Target, a PilZ domain-containing protein from Nitrospirota: MEKRKSRRIPVRLEAFILTGEKTYMGSIENVSEDGFEYLVESPIMVPEDFHYEKTVEIYFQIPSGEAVHMYCTVKWLSKRSSVDEPLTIGVKIAVPSPKFSGLIQTLDIVSVN

Starting design, a 92-residue minibinder: MSLEEELEVFVSALAERDPALAAKVRRRYAEAKAEYQRVKNGSEEARIALIRKLIRQYLEVSYRTRGNPRLKRLMKRFYLKLFETFNLSFLQ

A model of the two together, with the target as the first chain:
């Protein structure tokens, strides 16, 4: 039971990260109850914007079209062989919104259970 | 391709299916350019407010084009270029 609460569910959701005055476009690649992995697709990246424990904002739509806005903390960045390789970040959600939590419950039912 | 060229490609294609939304996107772009000129030397809060507005506009258009892969692709190209342009300008 508790093992499944840490489970990562594959998704692909267009999402924006706002850090300071900088906006990044990308996609959420997988989700769990309290976090997600985000692939940065913007061609100009400043890795310092994603320092460990940096607070950032996430904006995306769940498949129903409802917009979600949450604050997140950066927990890790992907190891890159060069600066040209896409950056993936892992984040922890500060306070999951009800819309996000509902999405997770729906995805969990469809994918396995 | 320039930002203006990406806008015209997207809006022209969108107008074939949804001329009202195409007109709205064109108007919003003109308003965003004007607002950028007012806020680029203003407060950080004002610039962030513009960014949040543009994100919400993207999400609306993305939802309304969700069933049309070509329009979705053109929309993403335009907005990607828009955010790249505004991010670089705001960093100055």
């Amino acid at each position: 039971m508790e093992k499944r609460k840490s489970r990562r569910i594959p998704v692909r959701l267009e999402a924006f990260i706002l850090t300071g005055e900088k906006t990044y476009m990308g996609s959420i690649e997988n989700v769990s109850e309290d976090g997600f992995e985000y692939l940065v697709e913007s061609p100009i990246m400043v890795p310092e914007d994603f320092h460990y424990e940096k607070t950032v904002e996430i904006y995306f739509q769940i498949p129903s079209g409802e917009a979600v806005h949450m604050y997140c903390t950066v927990k890790w960045l992907s190891k890159r062989s060069s600066v040209d390789e896409p950056l993936t970040i892992g984040v922890k959600i500060a306070v999951p919104s009800p819309k996000f939590s509902g999405l997770i419950q729906t995805l969990d039912i469809v994918s396995v259970n | 391709m320039s930002l203006e060229e990406e806008l015209e490609v997207f809006v022209s294609a969108l107008a074939e299916r949804d001329p009202a939304l195409a007109a709205k996107v064109r108007r919003r772009y003109a308003e965003a350019k004007a607002e950028y000129q007012r806020v680029k030397n203003g407060s950080e809060e004002a610039r962030i407010a513009l960014i949040r507005k543009l994100i919400r506009q993207y999400l609306e258009v993305s939802y309304r084009t969700r069933g049309n892969p070509r329009l979705k692709r053109l929309m993403k190209r335009f907005y990607l270029k828009l955010f790249e342009t505004f991010n670089l300008s705001f960093l100055q």

The site lay mostly on the target's strands, where F16, L18, T23, M25 and Y59 formed a largely nonpolar surface. Acidic E14, E21, E41 and E57 and the loops carrying S42 and S64 offered polar partners. The binder met this site mainly through helices 3 and 4.

All structures and effects on binding described here were computed, and none was measured. Each mutant was made from the template, meaning the best design up to that point, initially the starting design.

## Mutant 1: I55D+Y58R+Y63N

Predicted affinity was far lower with I55D+Y58R+Y63N, all in helix 3. In the template, I55 lay against target F16, T23 and Y59, while Y58 covered target F16 and M25 and hydrogen-bonded to E14. Binder Y63 bonded to the target's S64 backbone. The mutant could not be placed reliably, so its contacts were unknown. Charges on the nonpolar surface were a plausible cause, though no swap was isolated.

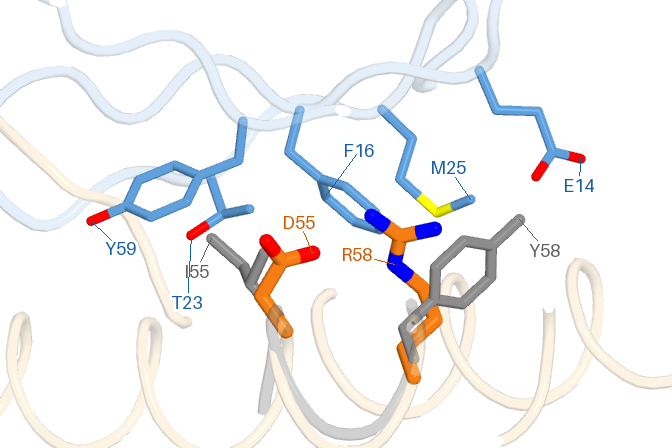
Y58R and I55D laid onto the earlier pose near target E14, F16 and Y59, with old side chains gray, new ones orange and target residues blue. The close-ups each come from a single predicted structure, whose polar contacts are dashed; the text follows the consensus of the predictions, so the two can differ.

## Mutant 2: Y58A+L59H

The calculation strongly disfavored Y58A+L59H. Alanine removed the ring and hydroxyl that had engaged target E14, F16 and M25. Histidine put a polar ring where leucine had rested on target F60 and Q61. Again no dependable binding geometry emerged, and either swap could have been responsible.

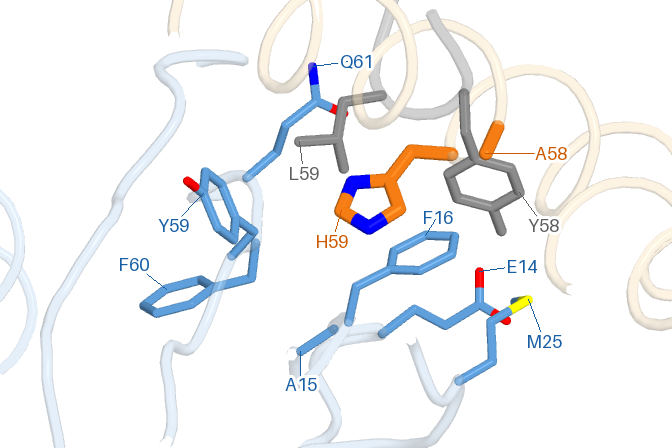
L59H and Y58A with target E14, F16, M25, F60 and Q61.

## Mutant 3: I51Q

I51Q, in helix 3, was predicted to boost binding. Isoleucine had touched target L18, E21 and T23. Glutamine kept the L18 contact and added hydrogen bonds to T23 and the E21 backbone, suggesting that this spot suited a side chain able both to pack and to satisfy polar groups. The mutant became the template.

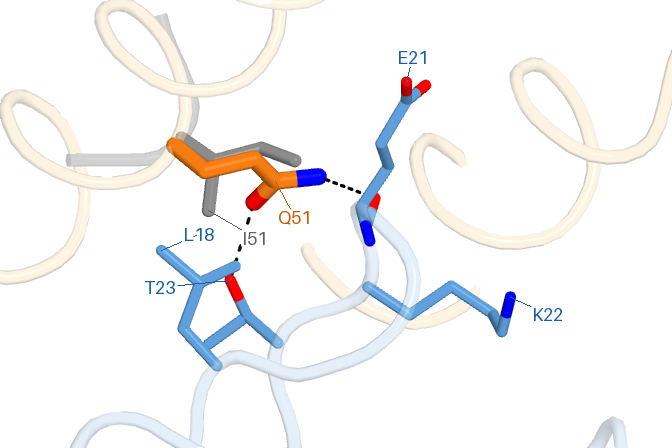
I51Q beside target L18, E21 and T23.

## Mutant 4: L80Q+E84D+L91A

Predicted affinity was higher with L80Q+E84D+L91A, and all three swaps were carried forward. On helix 4, Q80 preserved leucine's contact with target M25 and also hydrogen-bonded to target S42. Binder D84 met target P43 as glutamate had, while loop residue A91 only grazed target K22, where leucine had packed. The new hydrogen bond was a possible explanation, but the contributions were not separated.

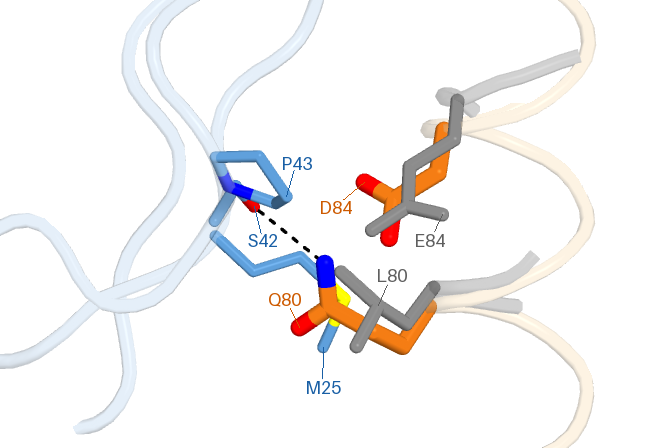
L80Q and E84D with target M25, S42 and P43.

## Mutant 5: R47Q

R47Q was expected to reduce affinity sharply. The helix 3 arginine had formed a salt bridge with target E21, whereas the shorter, neutral glutamine found no lasting partner. Binder E44, I48 and Q51 also lost contacts with E21, so the bridge probably held that target loop against the helix.

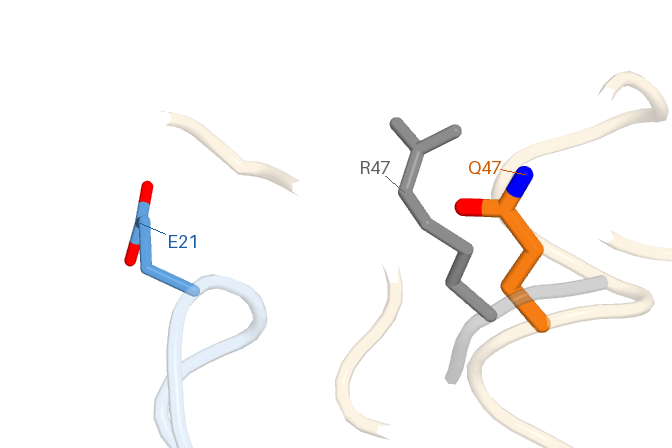
R47Q opposite target E21.

## Mutant 6: N87I

In helix 4, N87I was heavily disfavored by the calculation. Asparagine had contacted target K22 and M45 and hydrogen-bonded to the T23 backbone. Isoleucine, with no polar side-chain atoms, merely leaned on T23. Losing the bond and the surrounding packing likely outweighed a new bond from binder Q51 to the same target residue's backbone.

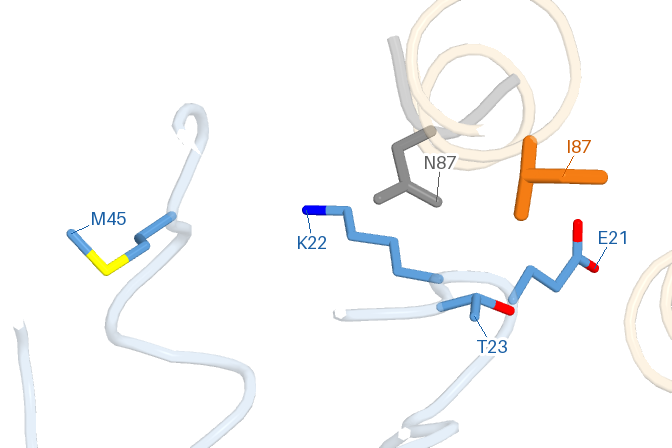
N87I near target K22, T23 and M45.

## Mutant 7: F83W+N87Q

F83W+N87Q gave much lower predicted affinity. Binder F83, in helix 4, had spanned target F16, T23 and M25, but tryptophan reached only F16. Binder Q87 kept none of asparagine's contacts, and the bridge from R47 to target E21 disappeared too. The larger side chains may have shifted the binder, with the share of each unresolved.

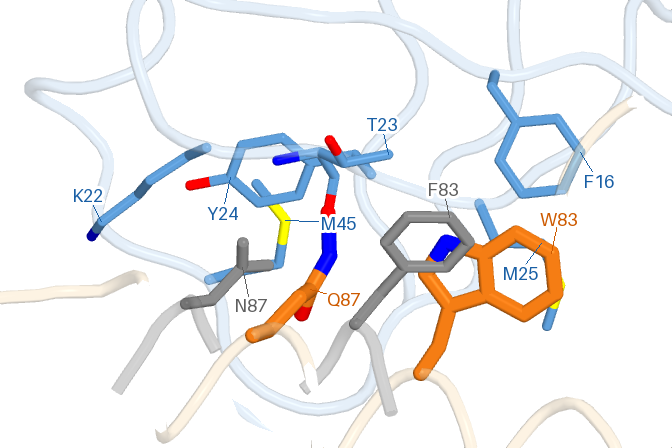
F83W and N87Q with target F16, K22, T23, M25 and M45.

## Mutant 8: F83L

F83L was predicted to diminish binding greatly. Leucine touched target F16, T23 and M25 just as phenylalanine had, so the contacts alone did not explain the result. Perhaps the broad aromatic ring filled the space more closely.

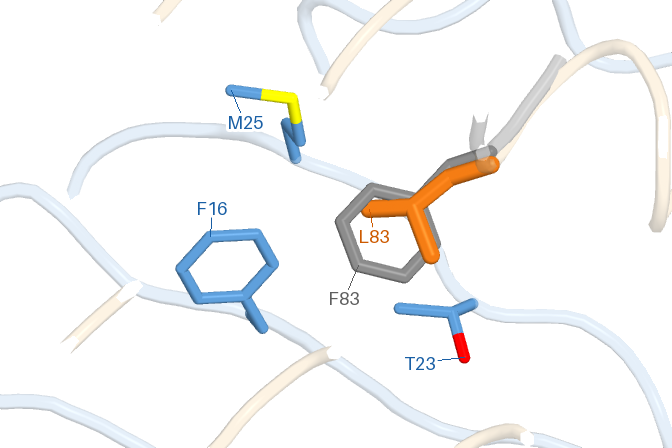
F83L against target F16, T23 and M25.

## Mutant 9: L59F+M75L+N87F

Predicted affinity was essentially unchanged by L59F+M75L+N87F, and the template stayed. Binder F59 retained the backbone bond to target Q61 and extended its packing to target Y59 and F60. Position 75 made no steady contact in either form. Binder F87 lost the bond to target T23, while L88 gained contacts with target K22 and Y24. Gains and losses may have cancelled.

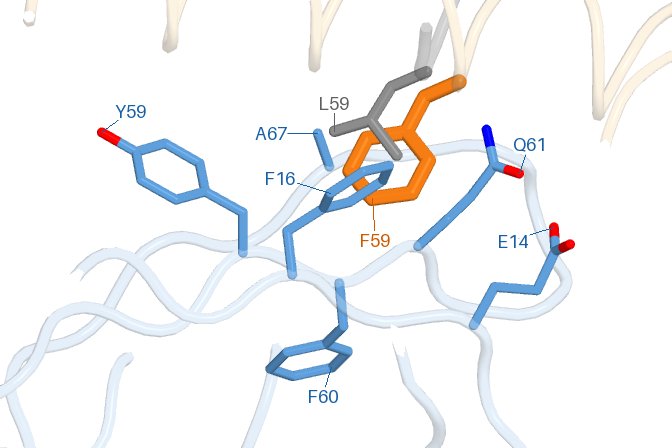
L59F among target F16, Y59, F60 and Q61.

## Mutant 10: F83R

The calculation disfavored F83R by a wide margin. Arginine hydrogen-bonded to the target's T23 backbone but gave up the ring's contacts with F16 and M25, and binder L59 also left target F16. A new polar bond was apparently poor compensation for replacing an aromatic ring with a charge on this hydrophobic patch.

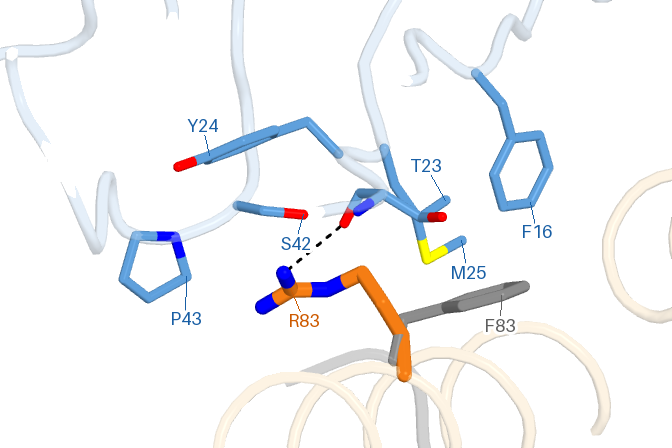
F83R with target F16, T23 and M25.

## Mutant 11: L7F+D84E+F90G

L7F+D84E+F90G was neither favored nor disfavored by the calculation and was not kept. Position 7, in helix 1, remained off the interface, and E84 lost aspartate's contact with target P43. Where F90 had only brushed target E21, G90 made a main-chain hydrogen bond with target T23. Binder N87 lost its own bond to T23, so one link may have stood in for the other.

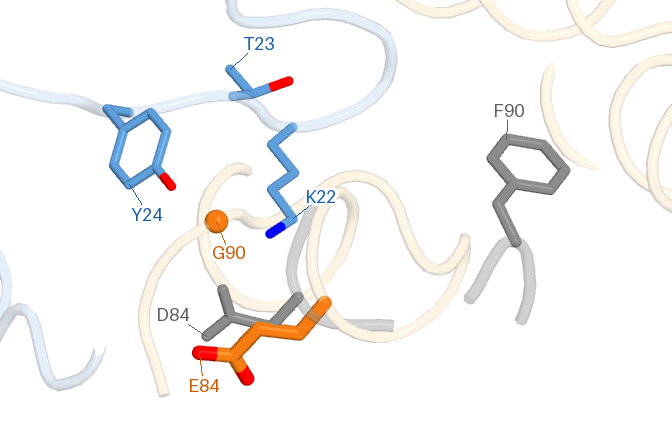
F90G and D84E with target K22, T23 and Y24, the old binder laid onto the new pose.

## Mutant 12: E44R

With E44R, predicted affinity was far lower. The helix 3 glutamate had sat close to the like charge of target E21, and arginine turned that pairing into a salt bridge. Elsewhere, however, binder Y63 lost its bond to target S64, and binder D84 and L88 left target P43 and M45, respectively. The local attraction may have come at the expense of the overall fit.

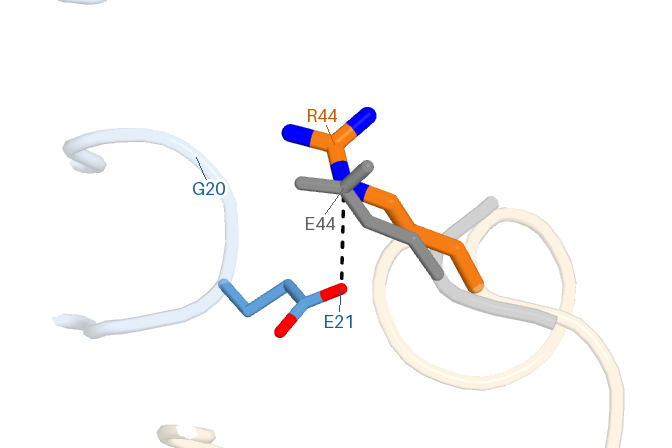
E44R beside target G20 and E21.

## Mutant 13: R56L+L59Q

R56L+L59Q, both in helix 3, was expected to enhance affinity and became the template. Binder R56 had only skimmed target Y59 and H69, and L56 had no consistent partner. Binder Q59 kept the packing and backbone bond with target Q61 but dropped leucine's contact with target F16. These contacts did not account for the gain, and neither swap could be credited alone.

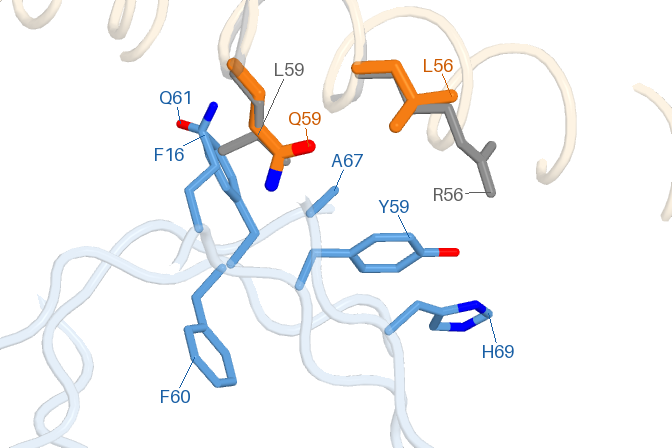
L59Q and R56L near target F16, Y59, Q61 and H69.

## Mutant 14: E44P+Q51D+Y58H

E44P+Q51D+Y58H was predicted to diminish binding. Binder P44 no longer reached target E21. Binder D51 still bonded to target T23 but lacked glutamine's links to L18 and the E21 backbone. Binder H58 retained target F16 while losing E14 and M25. Shorter reach at these positions could explain the decline, although their effects were entangled.

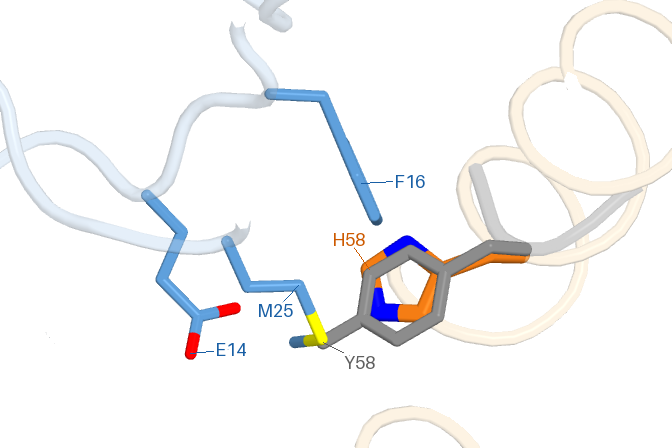
Y58H with target E14, F16 and M25.

## Mutant 15: Y63N

Y63N left predicted affinity about level, so the template was retained. Tyrosine had lain along target S64 and G65, bonding to the S64 backbone. Asparagine bonded instead to target Q61 and the G65 backbone, and binder R66 gained a bond to the backbone of target P63. This loop seemed to accept either arrangement. That pointed toward I55D or Y58R as the liability in mutant 1, albeit on a different template.

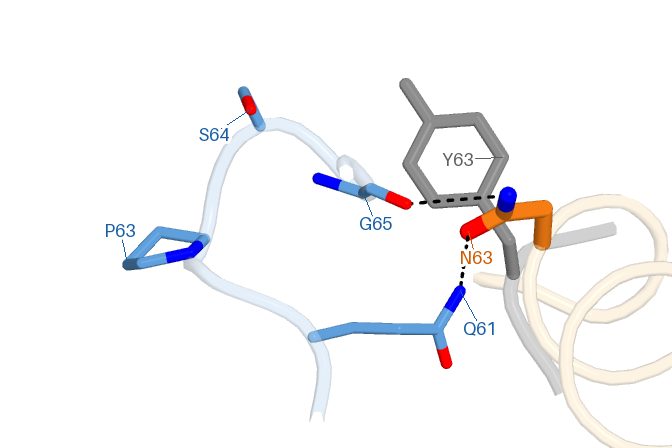
Y63N alongside target Q61, P63, S64 and G65.

## Mutant 16: Q80F

Q80F was disfavored by the calculation. Phenylalanine kept the contact with target M25 but lost the packing and hydrogen bond at S42. Like the original leucine, it served only the nonpolar half of this spot, which supported the idea that glutamine's amide was useful here.

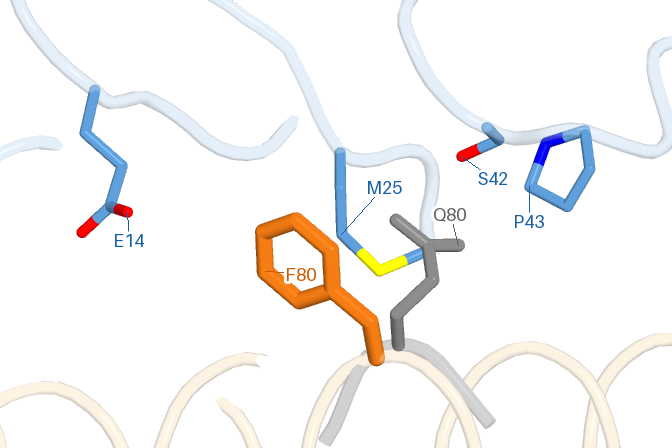
Q80F near target M25, S42 and P43.

## Mutant 17: E44R+I55R+Q59N

E44R+I55R+Q59N was expected to reduce affinity severely. No trustworthy placement of the binder was obtained. Arginine at 55 brought a long, charged side chain where isoleucine had fitted against target F16, T23 and Y59, and N59 shortened the side chain facing target Q61. Since E44R had been very costly alone, the loss could not be pinned on either companion swap.

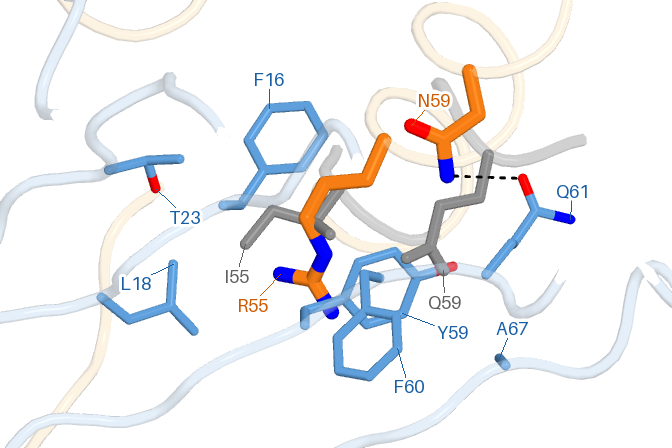
I55R and Q59N with target F16, T23, Y59 and Q61.

## The best design and what the target wanted

Mutant 13 was the best overall. It carried I51Q+R56L+L59Q+L80Q+E84D+L91A, had far higher predicted affinity than the starting design, and its interface was modelled with confidence.

Its sequence: MSLEEELEVFVSALAERDPALAAKVRRRYAEAKAEYQRVKNGSEEARIALQRKLILQYQEVSYRTRGNPRLKRLMKRFYQKLFDTFNLSFAQ

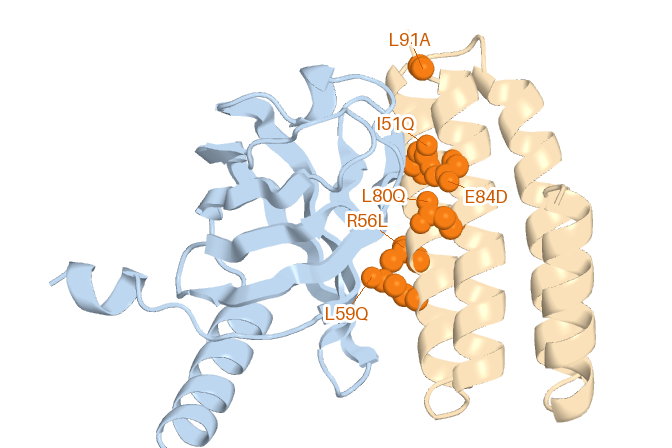
The final complex, with the target pale blue, the binder pale orange and side chains that differ from the start as orange spheres.

The predictions favored a hydrophobic center over target F16, T23 and M25, supplied by binder I55, Y58 and F83. The case for phenylalanine at 83 was clearest, since leucine and arginine were each strongly disfavored alone. Support for a nonpolar residue at 55, and for a tyrosine at 58 reaching target E14, came only from combined swaps.

Around that center, the predictions favored specific polar partners: binder R47 for target E21, Q51 for target T23 and the E21 backbone, Q80 for target S42, and N87 for the target's T23 backbone. The last bond was lost without penalty only when other swaps and new contacts came with the loss. Binder position 59 kept its backbone bond to target Q61 as leucine, phenylalanine or glutamine, and position 63 accepted tyrosine or asparagine.

By the same calculations, the things to avoid were charge in the center, loss of the arginine at 47, lone hydrophobic swaps at 80 or 87, and arginine at 44, however attractive its salt bridge looked.